Side-chain changes in a minibinder against a DeoR family transcriptional regulator

Target, a DeoR family transcriptional regulator from the Klebsiella/Raoultella group (possibly a single domain of it): MLDYAAFPKQRQALICQILQENGRVVCAELASRLNVSEHTIRRDLHELSREGYCKKVYGGAVMTLPEAGGL

Starting design, a minibinder of 91 residues: MKMSKKEYLKEVKKIKKKFRKARKILKRVGKSKKAKRALKSIEKQLKLLDKLREKIKKGKASRRTIRFIFRFGYFGLEDIKEVIKEEIKNQ

Co-folded model of the target and the binder:
């Protein structure tokens, strides 16, 4: 497993890939999969939402733009 | 826009070279716990690129997967550049 706590850009690229594949993500599931805190995932989703890749929802995020996953 | 199998294999080689160069720098200047974590992650990234190379040779890697792993690699190099900058700044 890669060290996602130490590599924020790689972590966010993976989150975008999962969003693109599944249409949505759940904070608790991402935190467990990537071995980081839920706070870290919530901060990532906030940043990705500001960049237009997703919309935050309770407990996670949903993808807003099909072509926005271009990491 | 559309890359051939040969061009994809060339790009894997290029990205691996960049990771090996970063490893050499970190082995020379890296003292922190974060630098040691970065070294461990470089080894894992090189293994991922080796697995991708084999899938490309067998024709079993989609263009989407190849492009993601390339982008994932370049973003990893950016993360590592920040670690190197911090190591040098603290010396």
């Amino acid at each position: 497993m890669l060290d996602y706590a130490a590599f924020p850009k790689q972590r966010q690229a993976l989150i975008c890939q999962i969003l693109q594949e599944n249409g949505r993500v759940v904070c608790a599931e991402l935190a467990s999969r990537l071995n980081v805190s839920e706070h870290t995932i919530r901060r990532d989703l906030h940043e990705l939402s500001r960049e237009g890749y997703c919309k935050k929802v309770y407990g996670g995020a949903v993808m807003t733009l099909p072509e926005a996953g271009g990491l | 826009m559309k890359m051939s199998k040969k061009e994809y294999l060339k790009e894997v080689k290029k990205i691996k070279k960049k990771f090996r160069k970063a490893r050499k720098i970190l082995k020379r200047v890296g003292k922190s716990k974060k630098a040691k974590r970065a070294l461990k992650s470089i080894e894992k990234q090189l293994k991922l690129l080796d697995k991708l190379r084999e899938k490309i040779k067998k024709g079993k890697a989609s263009r989407r997967t190849i492009r993601f792993i390339f982008r994932f690699g370049y973003f990893g190099l950016e993360d590592i550049k920040e670690v190197i900058k911090e190591e040098i700044k603290n010396q």

The site lay at the target's N-terminus, running from Met1 into a helix that carried Lys9, Gln10, Ala13, Leu14 and Gln17. Helix 2 of the starting binder covered the first residues: Arg37 formed a salt bridge with target Asp3, Lys44 reached target Met1 and Leu2, and Ala38 and Ser41 rested against target Phe7. Helix 3 laid Phe68, Phe72 and Phe75 along the target helix, while its Asp79 hydrogen-bonded to the backbone of target Lys9 and Gln10.

All structures and binding effects here were computed, and confirming them would take experiments. Each mutant was made from, and compared with, the best design so far, called the parent.

1. The modeling suggested that R64P with F72Y loosened binding relative to the parent. Binder Arg64 had only grazed target Gln17 and Gln20, whereas Phe72 had rested against target Leu2, Tyr4 and Gln10. The mutant could not be placed reliably on the target. Proline may have disturbed helix 3, or the tyrosine hydroxyl may have fitted poorly, but the two were not tested separately.

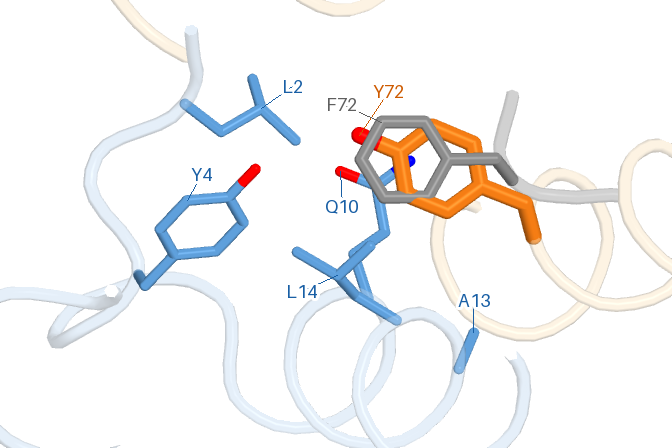
F72Y beside target Leu2, Tyr4 and Gln10, with the old side chain in gray, the new one in orange and target residues in blue. Only one of the repeated predictions is pictured each time, with dashes for its possible hydrogen bonds; the discussion ignores those that don't recur across predictions.

2. For R64A with D79N, the predicted effect on binding was unfavorable. Binder Asp79 had touched target Phe7 and Lys9 besides bonding to the target backbone, and the mutant gave no dependable complex. A carboxylate suits the free backbone NH groups at the start of a helix, so losing the charge was a plausible cause, although removing binder Arg64 may also have mattered.

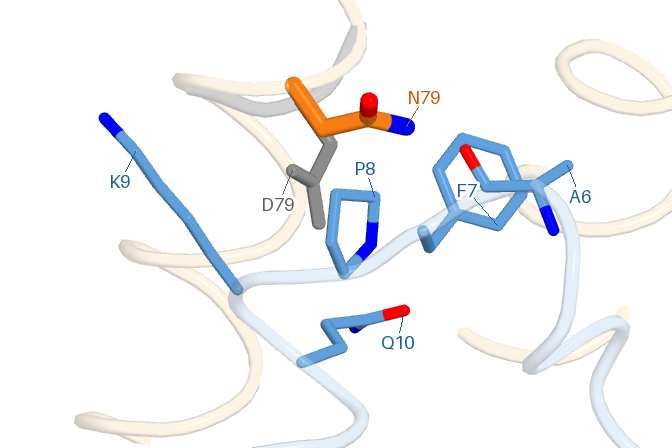
D79N, laid onto the parent's pose, near target Phe7, Lys9 and Gln10.

3. When S41N was introduced, predicted binding improved greatly. Binder Ser41 had touched only target Phe7. Asn41 kept that contact, reached target Leu2 and Asp3, and hydrogen-bonded to the Asp3 backbone, while binder Arg37 gained contact with target Ala6. The longer amide probably spanned a gap to the target's N-terminal loop that serine could not. This mutant became the parent.

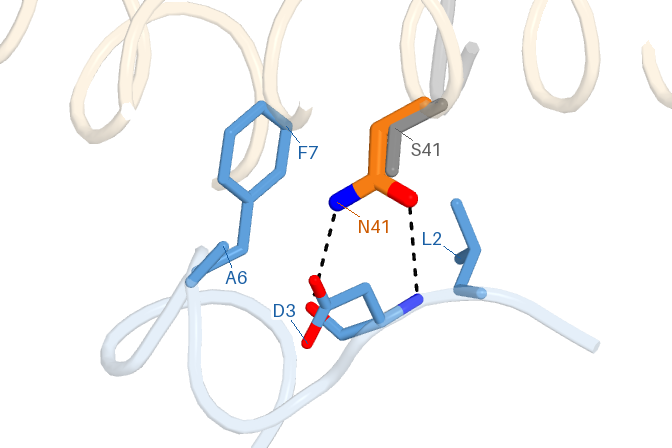
S41N with target Leu2, Asp3, Ala6 and Phe7.

4. The modeled complex indicated that K44Y weakened binding. Binder Lys44 had lain against target Met1 and Leu2 and bonded to the Met1 backbone, but tyrosine kept only Leu2. Its neighbors shifted too, with binder Asn41 giving up target Asp3 for a hydrogen bond to target Gln10. A bulky, rigid ring may have suited this chain end less well than a flexible polar side chain.

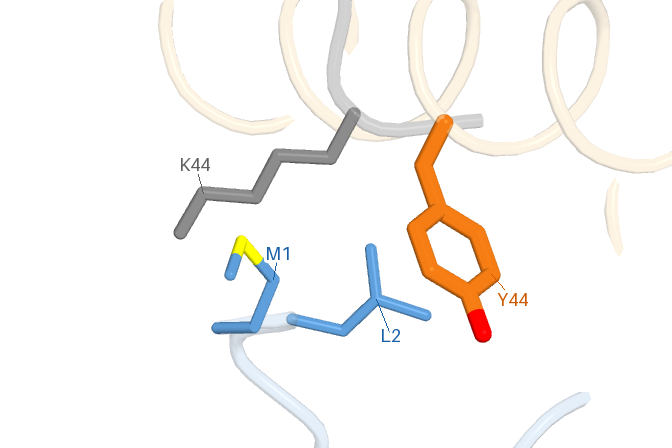
K44Y next to target Met1 and Leu2.

5. The pair R71D and I80M was computed to be unfavorable for binding. Binder Arg71 had hydrogen-bonded to the backbone of the target's last residue, Leu71, whereas the short aspartate found no lasting partner. Met80 met target Phe7 as isoleucine had, but binder Asn41 lost its bond to target Asp3. Either the new negative charge or the altered shape beside Phe7 could have been responsible.

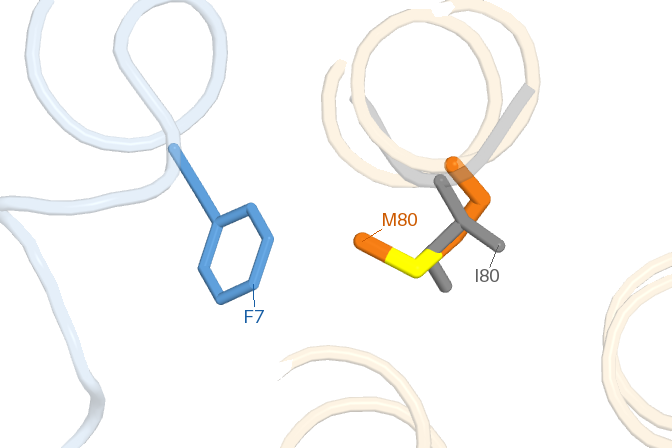
I80M beside target Phe7.

6. With N41S and F72L in the parent, predicted binding was greatly weakened. Binder residue 41 fell back to touching target Phe7 alone. Leu72 kept target Leu2 and a backbone hydrogen bond to target Gln10, but no longer packed against Tyr4 or Gln10. Undoing the large gain from S41N probably explained much of the loss, which left the leucine's own effect uncertain.

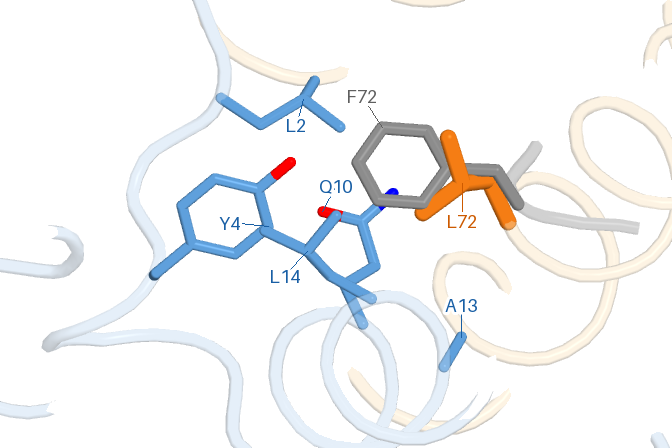
F72L among target Leu2, Tyr4, Gln10, Ala13 and Leu14.

7. Modeling suggested that F75I with D79M loosened binding by a wide margin. Binder Phe75 had covered target Lys9, Gln10, Ala13 and Leu71, and no trustworthy arrangement emerged for the mutant. Methionine could not reproduce the hydrogen bonds from binder Asp79 to the target backbone. That was a likely cost, though a contribution from the isoleucine could not be excluded.

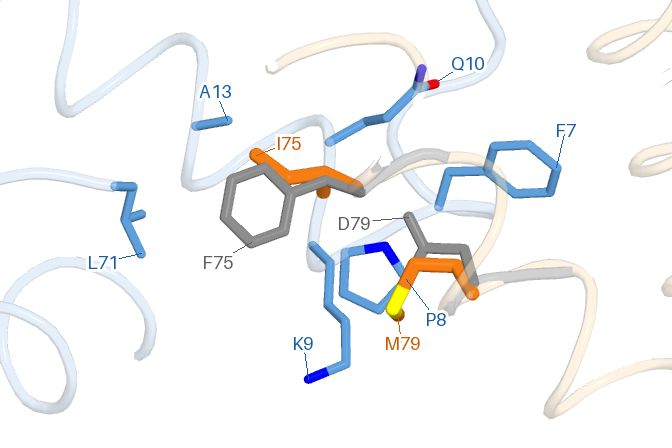
D79M and F75I, superimposed on the parent's pose, with target Phe7, Lys9, Gln10, Ala13 and Leu71.

8. The predicted effect of A38Q was strongly unfavorable. The methyl group of binder Ala38 had sat directly against target Phe7, and with glutamine the binder's position became uncertain. The simplest inference was steric: helix 2 approached the ring so closely that a longer, polar side chain had no room.

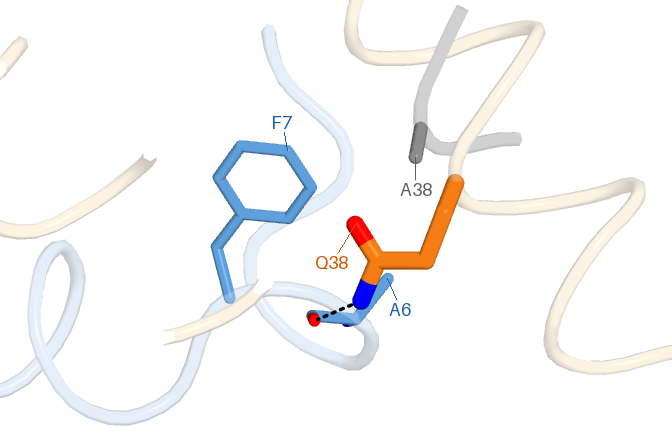
A38Q near target Ala6 and Phe7.

9. When F68N and F72L were introduced together, modeled binding was weakened. Binder Phe68 had lain across target Leu14 and Gln17. Asn68 kept Gln17 and added a backbone hydrogen bond to it, but lost Leu14. Binder Leu72 contacted target Ala13 and Leu14 in place of Leu2 and Tyr4. Reduced nonpolar cover may have been the cost, but it could not be assigned to either mutation alone.

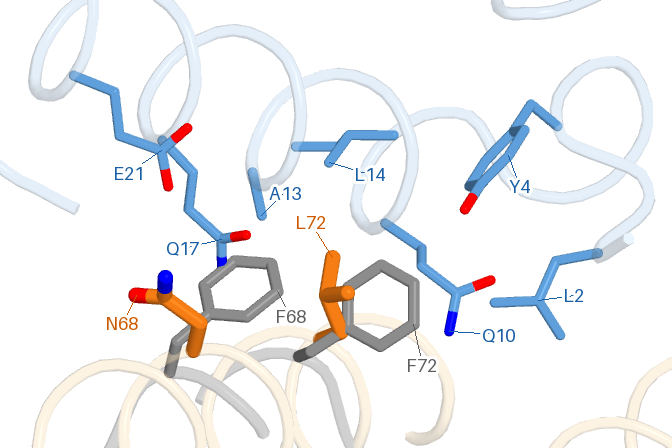
F72L and F68N with target Leu2, Tyr4, Gln10, Leu14 and Gln17.

10. The modeled complex suggested that F75A tightened binding. Binder Phe75 had spread over target Lys9, Gln10, Ala13 and Leu71, while alanine touched only Lys9. Elsewhere, binder Arg71 gained a hydrogen bond to target Gln17. Lost packing did not itself explain a gain, but the ring may have crowded the helices, and alanine generally favors helical structure. F75A was carried forward alongside S41N.

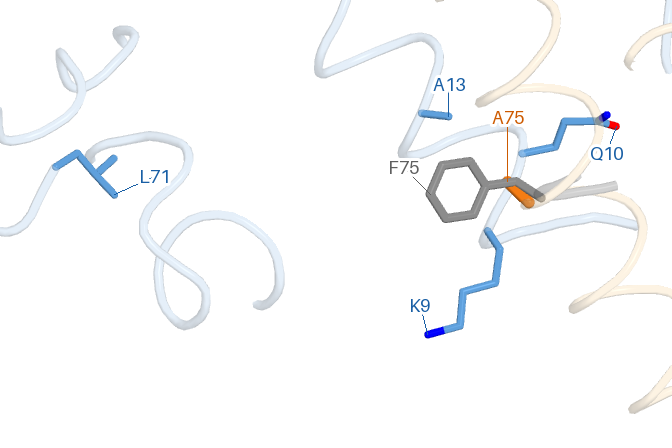
F75A facing target Lys9, Gln10, Ala13 and Leu71.

11. E78S was predicted to be neutral for binding. In the parent, binder Glu78 had only brushed target Lys9, and serine formed a hydrogen bond to that residue. Such a bond to a flexible lysine competes with water, and it may merely have offset the lost charge attraction. The parent was retained.

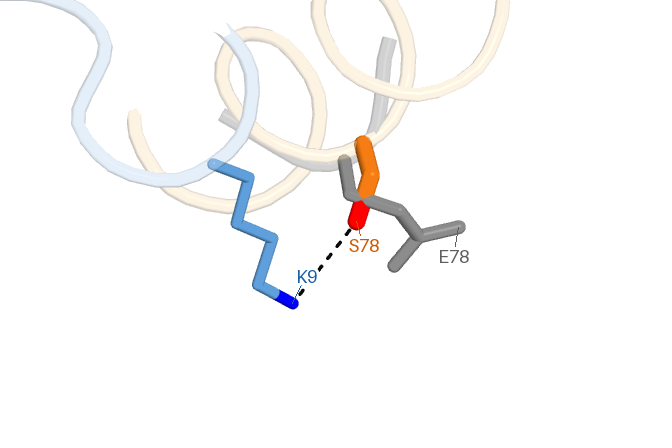
E78S beside target Lys9.

12. Introducing Q45L weakened predicted binding. Binder Gln45 had hydrogen-bonded to target Gln10, whereas leucine simply packed against target Leu2 and Gln10. Binder Asn41 picked up a bond to Gln10 but lost its packing against target Leu2 and Asp3. The position seemed to need a polar partner for the target's amide more than extra nonpolar surface.

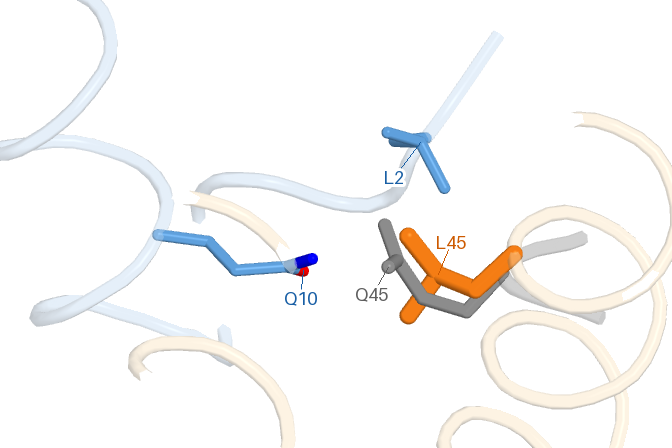
Q45L with target Leu2 and Gln10.

13. According to the modeled complex, F72V did not appreciably change binding. Valine kept target Leu2 and the backbone hydrogen bond to target Gln10, while giving up the ring's packing against Tyr4 and Gln10. Among other shifts, binder Lys34 reached target Ala6 and Phe7. The ring therefore appeared dispensable, perhaps because new contacts compensated. The mutation was not kept.

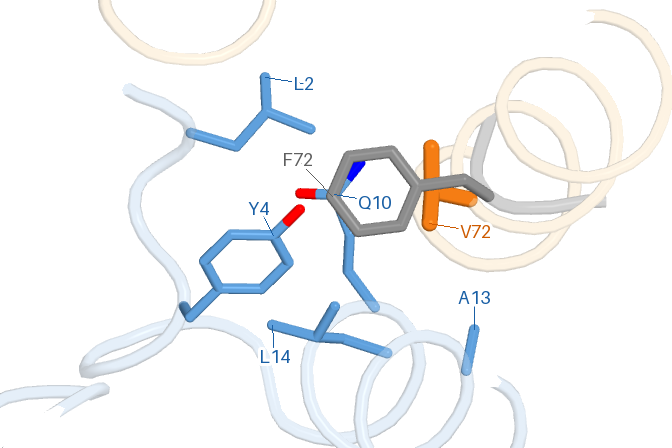
F72V near target Leu2, Tyr4 and Gln10.

14. For R71N with F72L, the computed effect on binding was favorable. Binder Asn71 lost the arginine's bond to target Gln17 and only skimmed target Ala13. Leu72 retained target Leu2, Tyr4 and the backbone bond to Gln10. On helix 2, binder Lys34 gained packing against target Ala6 and Phe7, as did Arg37 against Phe7, so the smaller side chains may have let the binder settle differently. F72L had earlier appeared in two poorer mutants with other partners, and the credit here belonged to the pair. Both mutations entered the parent.

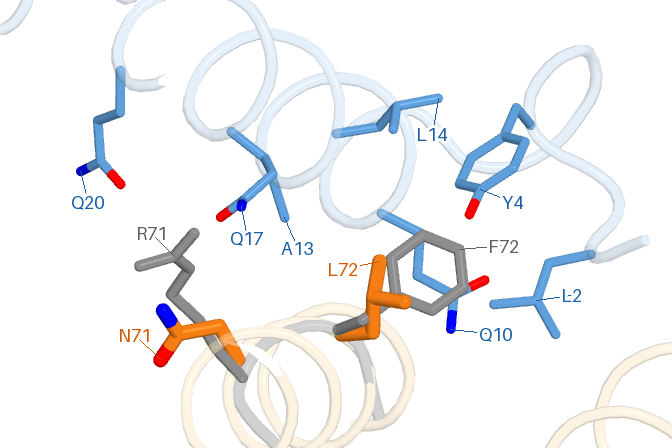
F72L and R71N with target Leu2, Tyr4, Gln10, Ala13 and Gln17.

15. When K34M was introduced, predicted binding was left essentially unchanged. Methionine lay against target Ala6 and Phe7 as binder Lys34 had, but lacked its hydrogen bond to the Ala6 backbone. That bond and the positive charge apparently added little beyond what a long nonpolar chain supplied. Lys34 stayed.

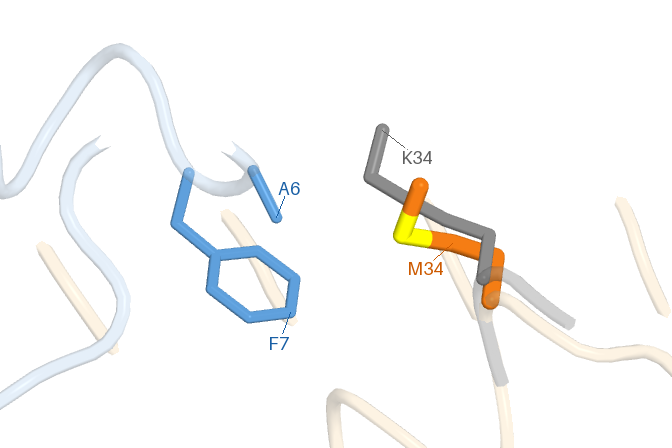
K34M beside target Ala6 and Phe7.

16. The model pointed to much looser binding with F68W. Tryptophan kept the contacts of binder Phe68 with target Leu14 and Gln17, reached target Glu21 and added a backbone hydrogen bond to Gln17. Across the interface, however, binder Lys34 and Arg37 lost their packing against target Phe7. The larger ring may have levered helix 2 away, so that local gains came at the expense of the overall fit.

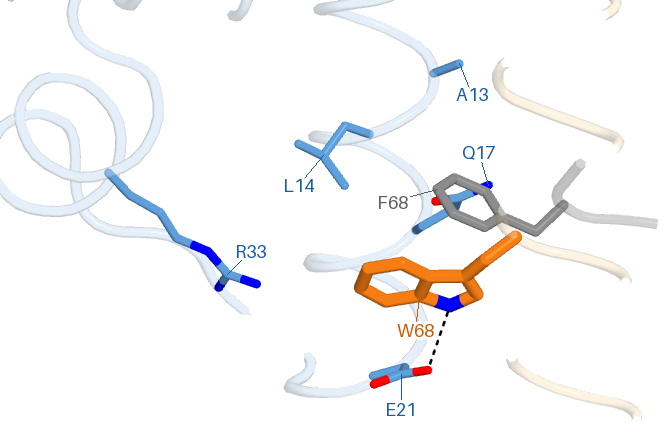
F68W among target Ala13, Leu14, Gln17, Glu21 and Arg33.

17. D79K was computed to be highly unfavorable for binding. Binder Asp79 had accepted hydrogen bonds from the backbone of target Lys9 and Gln10, and the lysine mutant had no well-defined binding mode. Lysine could not accept those bonds, and its charge probably opposed the positive end of the target helix. This single mutation supported what the double mutants containing D79N and D79M had implied.

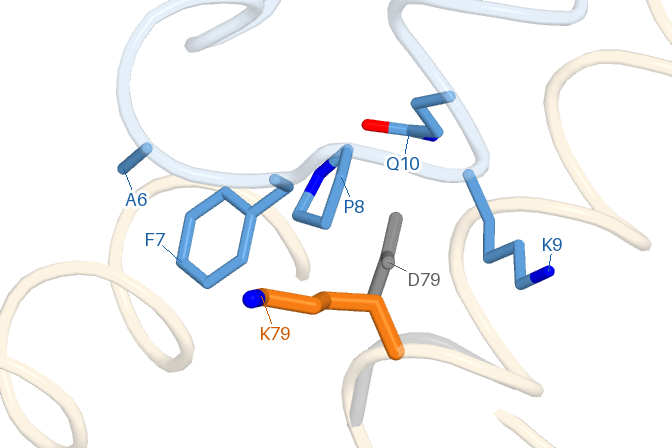
D79K, placed on the parent's pose, near target Phe7, Pro8, Lys9 and Gln10.

18. With K44E in the parent, expected binding stayed about the same. Glutamate, like binder Lys44, hydrogen-bonded to the backbone of target Met1. It packed against Met1 instead of target Leu2, which binder Asn41 now touched. Tolerance of a reversed charge suggested that the sign mattered little here. The parent remained in place.

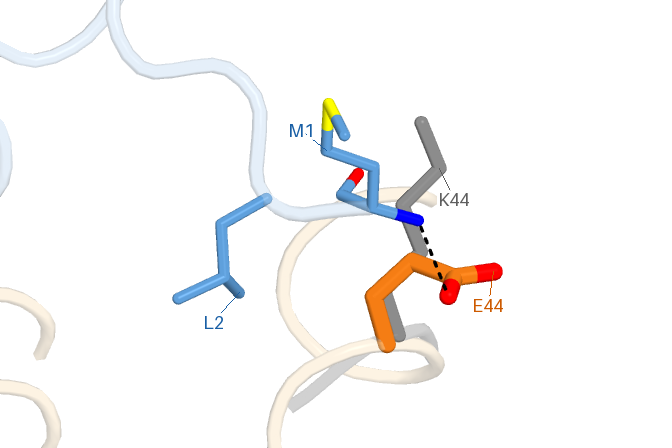
K44E with target Met1 and Leu2.

19. The modeled complex suggested that K44Q with G76A made no real difference to binding. Binder Gln44 kept target Leu2 but lost the bond to Met1, and binder Asn41 let go of target Asp3. Meanwhile, binder Ala76 packed against target Gln10, which glycine had scarcely reached, and binder Leu48 met target Leu2. Gains and losses may have canceled, and neither mutation was adopted.

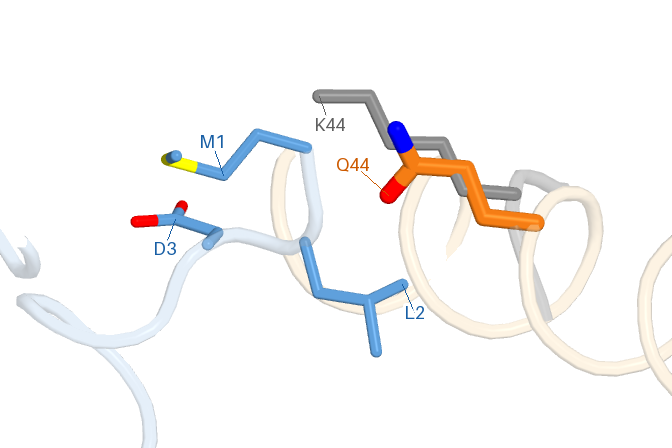
K44Q near target Met1, Leu2 and Asp3.

The best design overall was mutant 14, which carried S41N, R71N, F72L and F75A. It was predicted to bind far better than the starting design, and its interface was modeled with confidence.

Final design: MKMSKKEYLKEVKKIKKKFRKARKILKRVGKSKKAKRALKNIEKQLKLLDKLREKIKKGKASRRTIRFIFNLGYAGLEDIKEVIKEEIKNQ

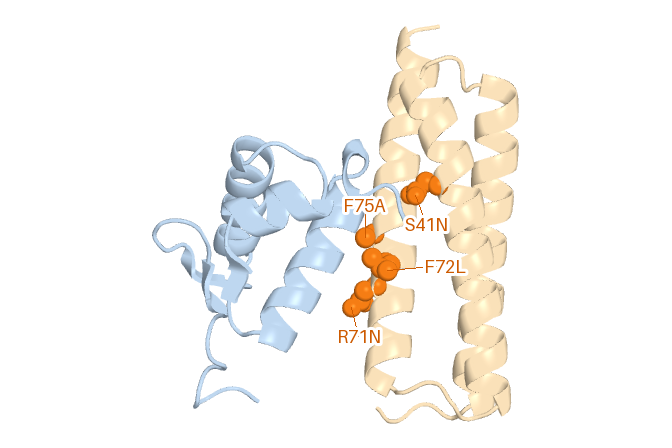
The whole final complex, with the target in pale blue, the binder in pale orange and side chains that differ from the start as orange spheres.

For this target, the predictions favored polar side chains matched to exposed backbone and to Gln10. On the binder, these were Asp79 at the start of the target helix, Asn41 reaching the backbone of target Asp3, and Gln45 paired with target Gln10. They also favored close packing around target Phe7, with a small alanine at binder position 38 and the long chains of binder residues 34 and 37 alongside. On helix 3, the preferred combination was phenylalanine at 68 against target Leu14 and Gln17, asparagine at 71 together with leucine at 72, and alanine at 75.

Binder positions 34, 44 and 78 tolerated some changes of charge. The predictions argued against replacing Asp79, putting glutamine at 38, making 45 nonpolar, or adding aromatic bulk at 44 or 68. At this site, a side chain that touched more of the target did not necessarily give better predicted binding.